# Designing a helical minibinder against a BLUF domain protein

The target is a BLUF domain-containing protein from Hyphomicrobiales, and the sequence shown may be just one domain of it. The binding site spans the face of several strands and a largely nonpolar helix near the C-terminus.

Target sequence: MAVRLVYASKLASGVKSSDIDAIAATSADRNARRGITGILALDGDHVCQILEGPDADVSSLFDTIIKDRRHEGVVELHRTPIDRPRFAGWGMARRPMIDVVMMAYAD

Starting binder, 85 residues: NNNIMTEKELKELLELIKKGAERFEELAGIGDPSLKEELEEFFEEILLDLVEFMRQAKERDPESAKEALRLFWRVVSAKKRYLER

The two are predicted to dock like this:
Amino acid sequence: MAVRLVYASKLASGVKSSDIDAIAATSADRNARRGITGILALDGDHVCQILEGPDADVSSLFDTIIKDRRHEGVVELHRTPIDRPRFAGWGMARRPMIDVVMMAYAD
Amino acid sequence: NNNIMTEKELKELLELIKKGAERFEELAGIGDPSLKEELEEFFEEILLDLVEFMRQAKERDPESAKEALRLFWRVVSAKKRYLER
Repeated sequence: MAVRLVYASKLASGVKSSDIDAIAATSADRNARRGITGILALDGDHVCQILEGPDADVSSLFDTIIKDRRHEGVVELHRTPIDRPRFAGWGMARRPMIDVVMMAYAD
Repeated sequence: NNNIMTEKELKELLELIKKGAERFEELAGIGDPSLKEELEEFFEEILLDLVEFMRQAKERDPESAKEALRLFWRVVSAKKRYLER
């Protein structure tokens, strides 16, 4: 069963947006093999990310994200079963924050 | 979506969202664990209204869309503080 998970967080002190880009680049292949896709926005130190994929794999990735010291204050905003992923593209696409928030509840 | 809101309706929706965000902050600020499910439902309602507002306003009234984004972060922050207790 596939799910969409949306979370918000704040970059930890001293972490730059370029650090997040590097993490995304190094995780892209693993996410693709797991069938995980999504979109991510940074607005200052605010992070919002949408993850889609098989429930077990998305949940496992989210557990890793929660434990990652490069951000803090992780809040799950939304989690719902989905028929198919809606965010085309391999790896994790960067989008403007308003677009990510608007897409969090997309059909 | 073909349902375009009038300028008056859009302004009214933003005001409802502002009031909802204030009420959510008040209720979450109490820190009552028995309200967790009610607060989760209220949070989802506010976020759905914010999404609809942003969808309508993004191109027509970018300044109001930015205000809605600030409200989003206020509500998220209140939820975070509630969950951290």

The binder meets the site with its second helix (interface positions 43 to 58) and its third (69 to 80). Every structure and outcome here is computed, and none has been confirmed by experiment. Each candidate is made from the running best and compared with it.

## Candidate 1: V76L

Binder Val76 rests on target Leu77. Given V76L, the model expects diminished binding. Leu76 also reaches target Val75, but binder Phe43 loses target Leu77 and contacts along the target helix shift. The longer side chain may disturb how both helices sit.

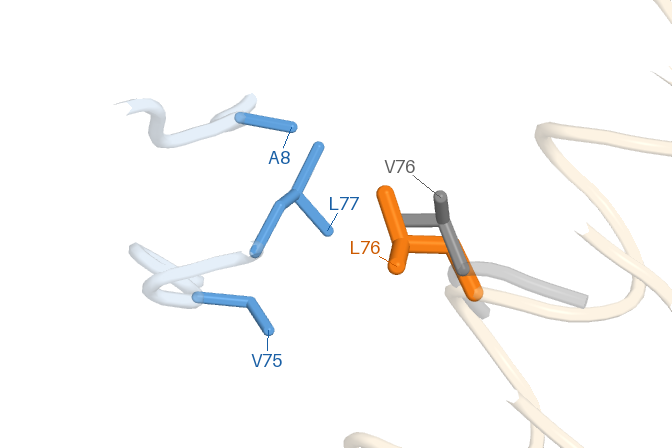
V76L beside target Ala8, Val75 and Leu77, with the old side chain gray, the new one orange and target residues blue. The close-ups each come from a single predicted structure, whose polar contacts are dashed; the description keeps to bonds found in a majority of the models.

## Candidate 2: E44L/W73H

Binder Glu44 hydrogen-bonds to target His78 and touches Tyr105, while binder Trp73 lies against target Ala8, His46 and Met97. Predicted affinity is lower than for the running best. The binder docks differently, with Leu44 on target Ile98 and His73 hydrogen-bonded to target Tyr105. A smaller, more polar ring may hold the original site poorly, though either substitution could contribute.

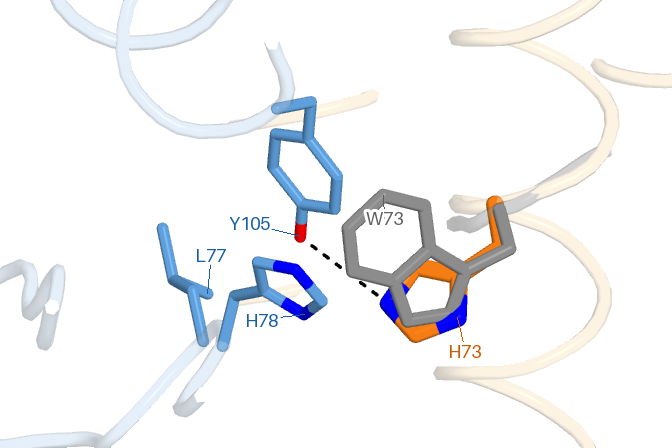
W73H with target Leu77, His78 and Tyr105, the old binder laid onto the new pose.

## Candidate 3: E44S/W73R

The same positions change, replacing the partners of target His78 and Met97. Engagement with the target likely fades sharply, and the model cannot place the binder reliably. A charged arginine may suit the partly nonpolar Trp73 site badly, but this pair does not isolate it.

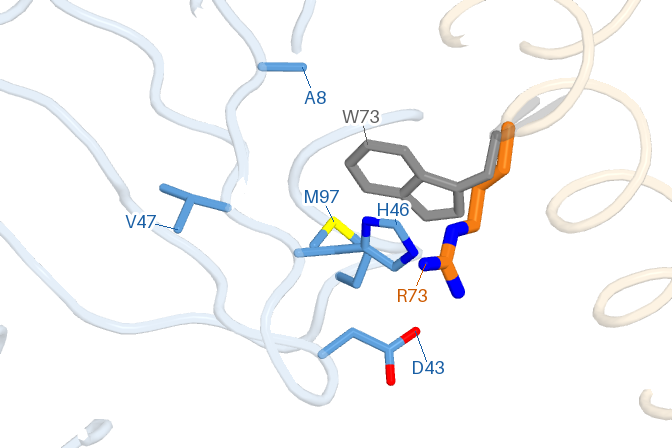
W73R laid onto the earlier design's pose, near target Ala8, Asp43, His46 and Met97.

## Candidate 4: K58S

Binder Lys58 forms a salt bridge with target Asp99 and lies along Ile98 and Met102. Predicted binding goes down. Ser58 only grazes target Met102, so the loss probably reflects both the missing charge and the missing hydrocarbon stem.

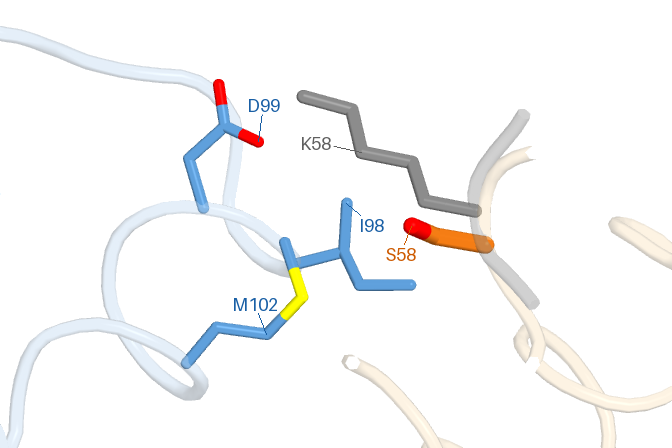
K58S with target Ile98, Asp99 and Met102.

## Candidate 5: E44R/L47R

Binder Glu44 and Leu47 both touch target Tyr105, and Glu44 also bonds to His78. E44R/L47R is likely a major setback. Arg47 still meets the tyrosine, but Arg44 finds no lasting partner, and binder Leu48 and Lys79 lose their contacts. Two long, positive side chains a turn apart may unsettle this edge.

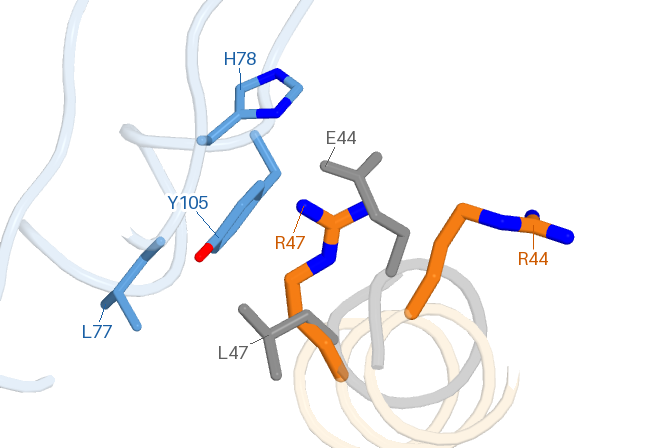
E44R/L47R with target Leu77, His78 and Tyr105.

## Candidate 6: L69Y/W73Y

Binder Leu69 and Trp73 share target Met97. With tyrosine at both positions, the model expects greatly diminished binding and gives no dependable pose. Extra bulk at 69 or a poorly accommodated hydroxyl at either position could be responsible.

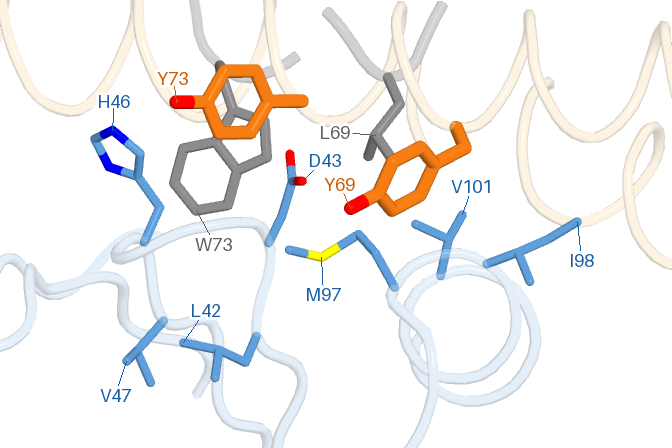
L69Y/W73Y near target Asp43, His46, Met97 and Val101.

## Candidate 7: L47E/W73F

Binder Leu47 touches target Tyr105, and binder Trp73 covers target Ala8, His46 and Met97. Modelled affinity is similar to that of the running best. Glu47 hydrogen-bonds to the tyrosine, while Phe73 keeps His46 and Met97. Both substitutions may be neutral, or their effects may cancel.

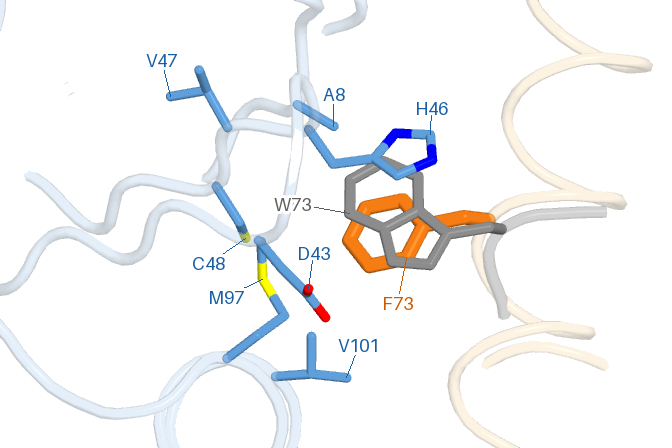
W73F with target Ala8, His46, Met97 and Val101.

## Candidate 8: L47Q/F72A

Binder Leu47 contacts target Tyr105, while binder Phe72 bridges target Leu77 on a strand and Val101 on the helix. Engagement likely weakens greatly, and no trustworthy pose emerges. Alanine probably leaves a cavity where the ring joined the two halves of the site, though Gln47 may share the blame.

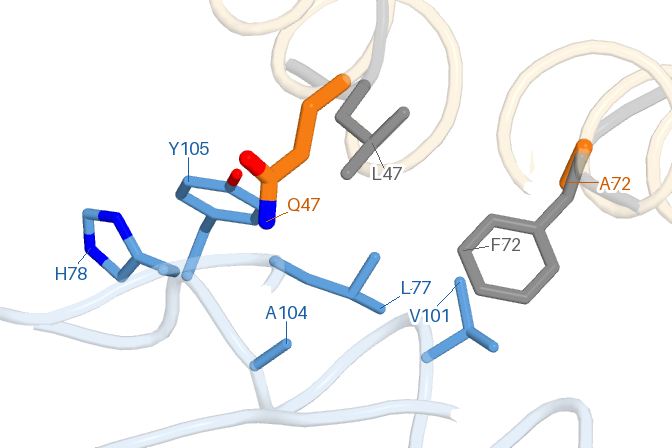
L47Q/F72A laid onto the earlier design's pose, near target Leu77, Val101 and Tyr105.

## Candidate 9: V51L/K79N

Binder Val51 sits against target Met102. Binder Lys79 lies on target Val75 and hydrogen-bonds to the backbone of Glu76. Predicted binding drops steeply, and the placement becomes uncertain. Crowding at 51 and shorter reach at 79 are both plausible causes.

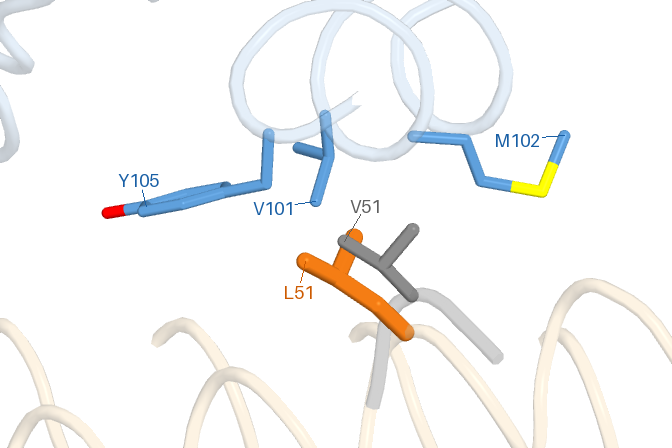
V51L near target Val101, Met102 and Tyr105.

## Candidate 10: E44S/L47V

Both of these binder residues border target Tyr105, with Glu44 also bonded to His78. E44S/L47V is likely a wash. Val47 keeps the tyrosine contact, whereas Ser44 makes no persistent contact. The His78 hydrogen bond thus seems dispensable, which points to Arg73 as the main problem in candidate 3.

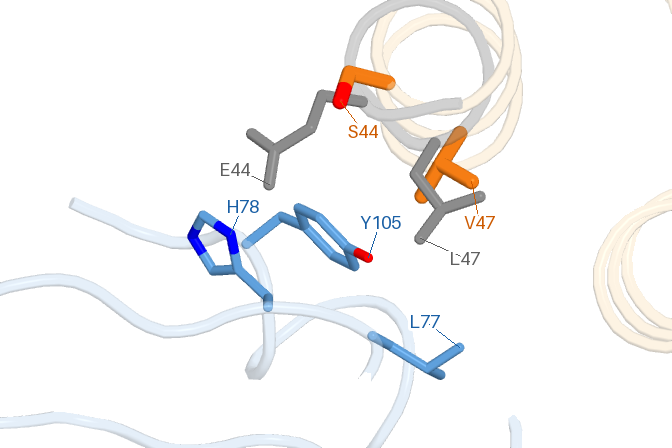
E44S/L47V with target Leu77, His78 and Tyr105.

## Candidate 11: V51L

Binder Val51, the neighbour of target Met102, now changes alone. The model expects much weaker binding. Leu51 touches target Val101, Met102 and Tyr105, yet binder Leu48 loses that tyrosine and Lys79 loses its backbone bond. Leucine may wedge the helices apart, which could also account for candidate 9. Touching more residues need not mean fitting better.

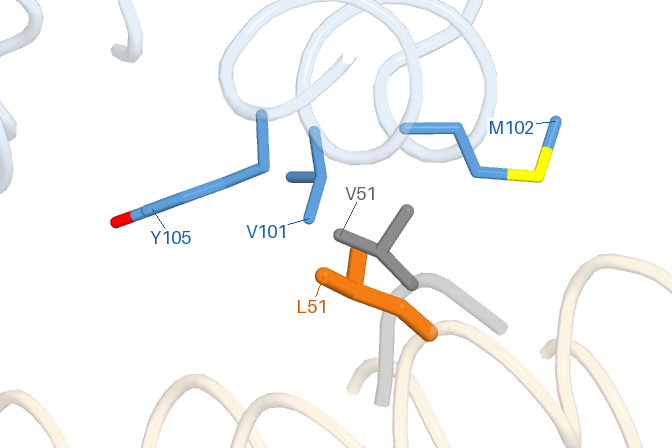
V51L with target Val101, Met102 and Tyr105.

## Candidate 12: M54I

Binder Met54 nestles among target Ile98, Val101 and Met102. Predicted affinity is about level with the running best. Ile54 gives up Val101, but binder Val51 picks it up, so neighbouring side chains apparently compensate for the shorter hydrophobic residue.

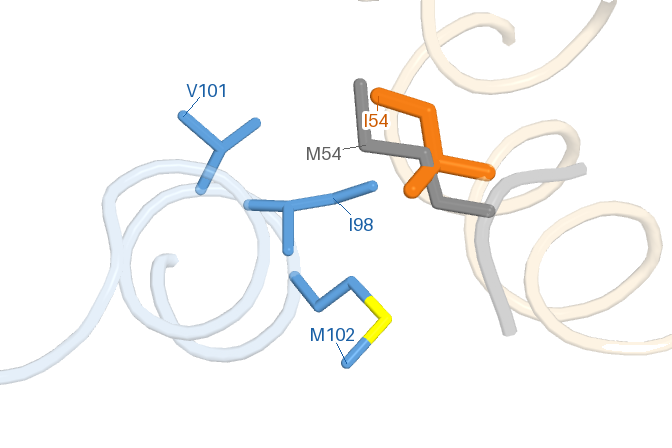
M54I with target Ile98, Val101 and Met102.

## Candidate 13: E44I/L69E

Binder Glu44 bonds to target His78, and binder Leu69 leans on target Met97. Engagement with the target likely fades. Ile44 still touches His78, but Glu69 lands close to target Asp43, and binder Met54 and Phe72 both lose target Val101. Repulsion between the carboxylates is a plausible cause, although it is not isolated.

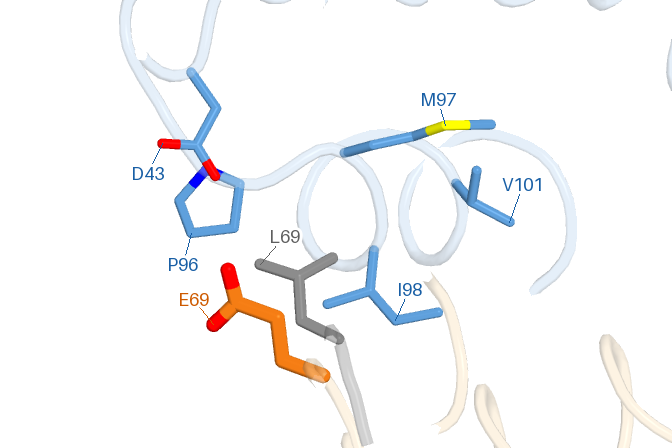
L69E with target Asp43, Met97, Ile98 and Val101.

## Candidate 14: W73F

Binder Trp73, set against target Ala8, His46 and Met97, changes alone. Predicted binding goes up, and this candidate becomes the running best. Phe73 keeps His46 and Met97, while binder Arg55 gains hydrogen bonds to the backbone of target Met102 and Tyr105. A compact ring with no polar group may let the binder settle better. By comparison, L47E seems to have cancelled this gain in candidate 7.

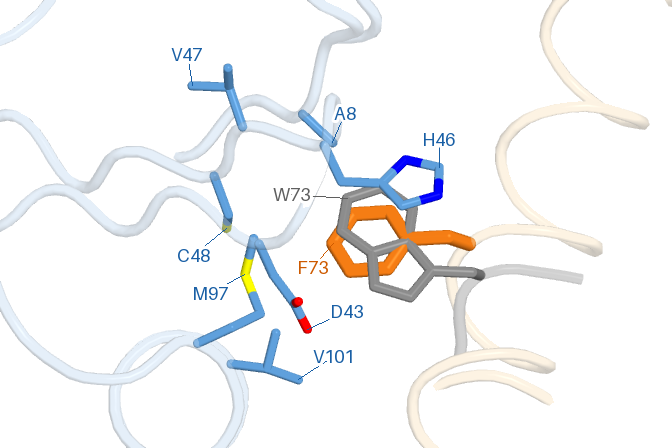
W73F among target Ala8, His46, Met97 and Val101.

## Candidate 15: E44N/K80M

In the running best, binder Glu44 only brushes target Leu77, and binder Lys80 lies over target Gly73 and Val75. E44N/K80M is likely an improvement, and both substitutions are carried forward with W73F. Asn44 stays marginal, while Met80 keeps the lysine's partners and adds target Ser9 and Lys10. Binder Phe73 also gains target Val101. An uncharged side chain may lie more comfortably beside Lys10, but neither substitution is tested alone.

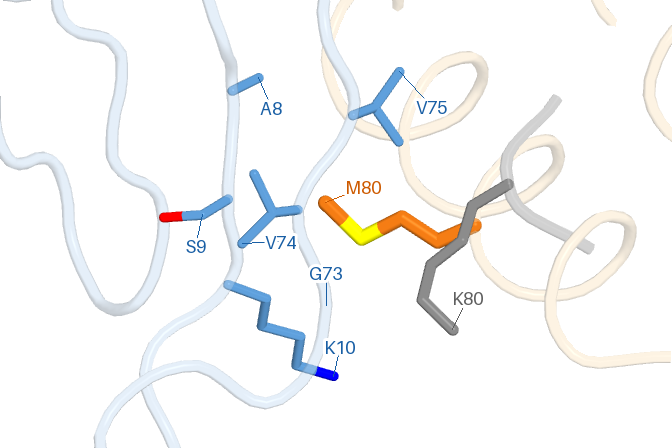
K80M with target Ser9, Lys10, Gly73 and Val75.

## Candidate 16: S77D/K79L

Binder Ser77 skims target His46, and binder Lys79 rests on target Val75. The model expects essentially unaltered binding. Asp77 hydrogen-bonds to His46, but Leu79 scarcely reaches Val75, and binder Arg55 loses its backbone bonds. The gains and losses may offset each other.

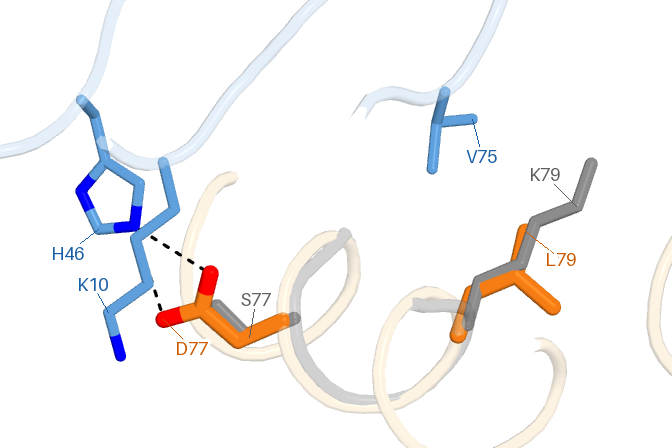
S77D/K79L with target Lys10, His46 and Val75.

## Candidate 17: L47S/V51M

Binder Leu47 now lightly touches target Leu77 and Tyr105, and binder Val51 sits against that tyrosine. Predicted affinity is far below that of the running best. Ser47 meets the tyrosine and Met51 spreads over target Val101, Met102 and Tyr105, but binder Leu48, Met54 and Arg55 each lose a contact. The resemblance to V51L suggests crowding at 51, though Ser47 may contribute.

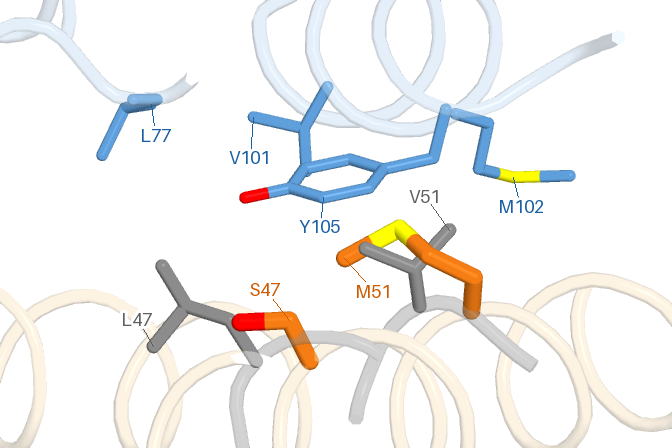
L47S/V51M with target Leu77, Val101, Met102 and Tyr105.

## Candidate 18: M54Y

Binder Met54 still fills the space between target Ile98, Val101 and Met102. Engagement likely falls off severely, and the model finds no convincing arrangement. A rigid, hydroxyl-tipped ring is probably too large or too polar for a spot that accepts methionine and isoleucine.

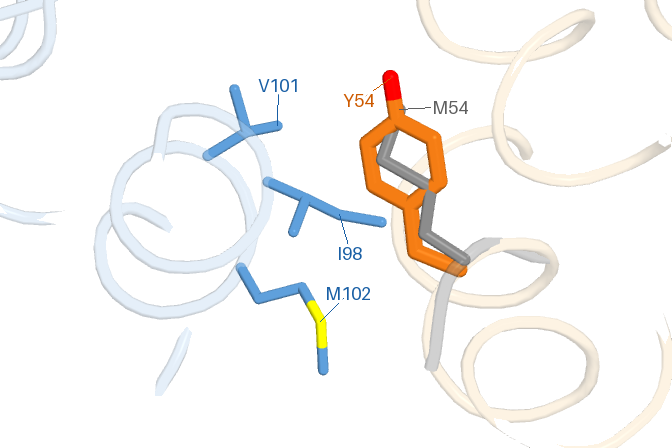
M54Y near target Ile98, Val101 and Met102.

## Candidate 19: E40K

Binder Glu40, on the second helix, has no consistent partner on the target. Predicted binding stays put. Lys40 also stays clear of the target, which probably explains why reversing the charge matters so little.

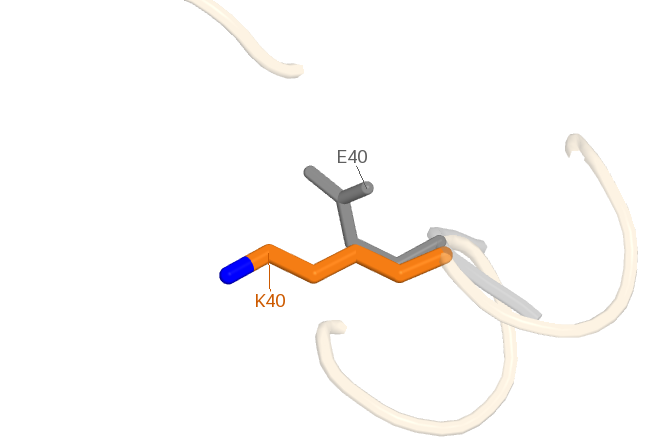
E40K, with no target residue close enough to be drawn.

## The resulting design: E44N/W73F/K80M

The best design overall is candidate 15. Its interface is confidently modelled, and its predicted binding is far better than that of the starting binder.

Final sequence: NNNIMTEKELKELLELIKKGAERFEELAGIGDPSLKEELEEFFNEILLDLVEFMRQAKERDPESAKEALRLFFRVVSAKMRYLER

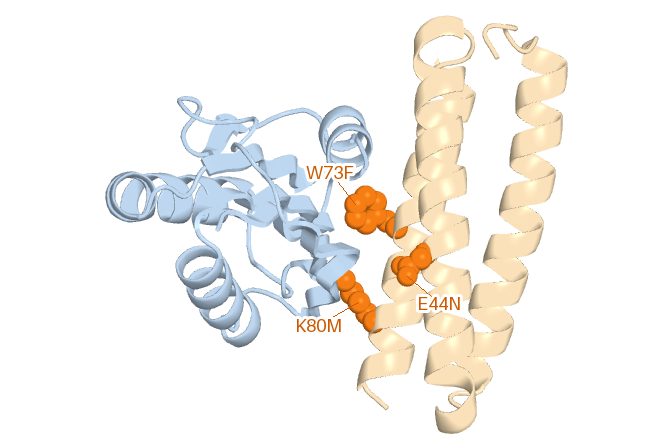
The whole final complex, with the target pale blue, the binder pale orange and the side chains that differ from the start as orange spheres.

## What this target wants from a binder

The predictions favor a nonpolar core of closely matched size. Against the target helix, the binder does best with a small valine at 51, methionine or isoleucine at 54, and leucine at 69. Beside these, binder Leu48 covers target Tyr105, Lys58 pairs with target Asp99, and Arg55 bonds to the target backbone.

Toward the strands, the predictions favor phenylalanine at 72, bridging target Leu77 and Val101, and at 73, against target His46 and Met97. Valine is preferred to leucine at 76. Methionine at 80 extends the interface to target Ser9 and Lys10, although its support comes only in combination with Asn44. Position 40 tolerates a charge reversal, and 44 and 47 accept smaller side chains.

The clearest things to avoid, by these predictions, are added bulk at 51, tyrosine at 54 and a short serine at 58. Paired substitutions also caution against polar or charged groups at 73, alanine at 72, an acid at 69 near target Asp43, and arginines at both 44 and 47.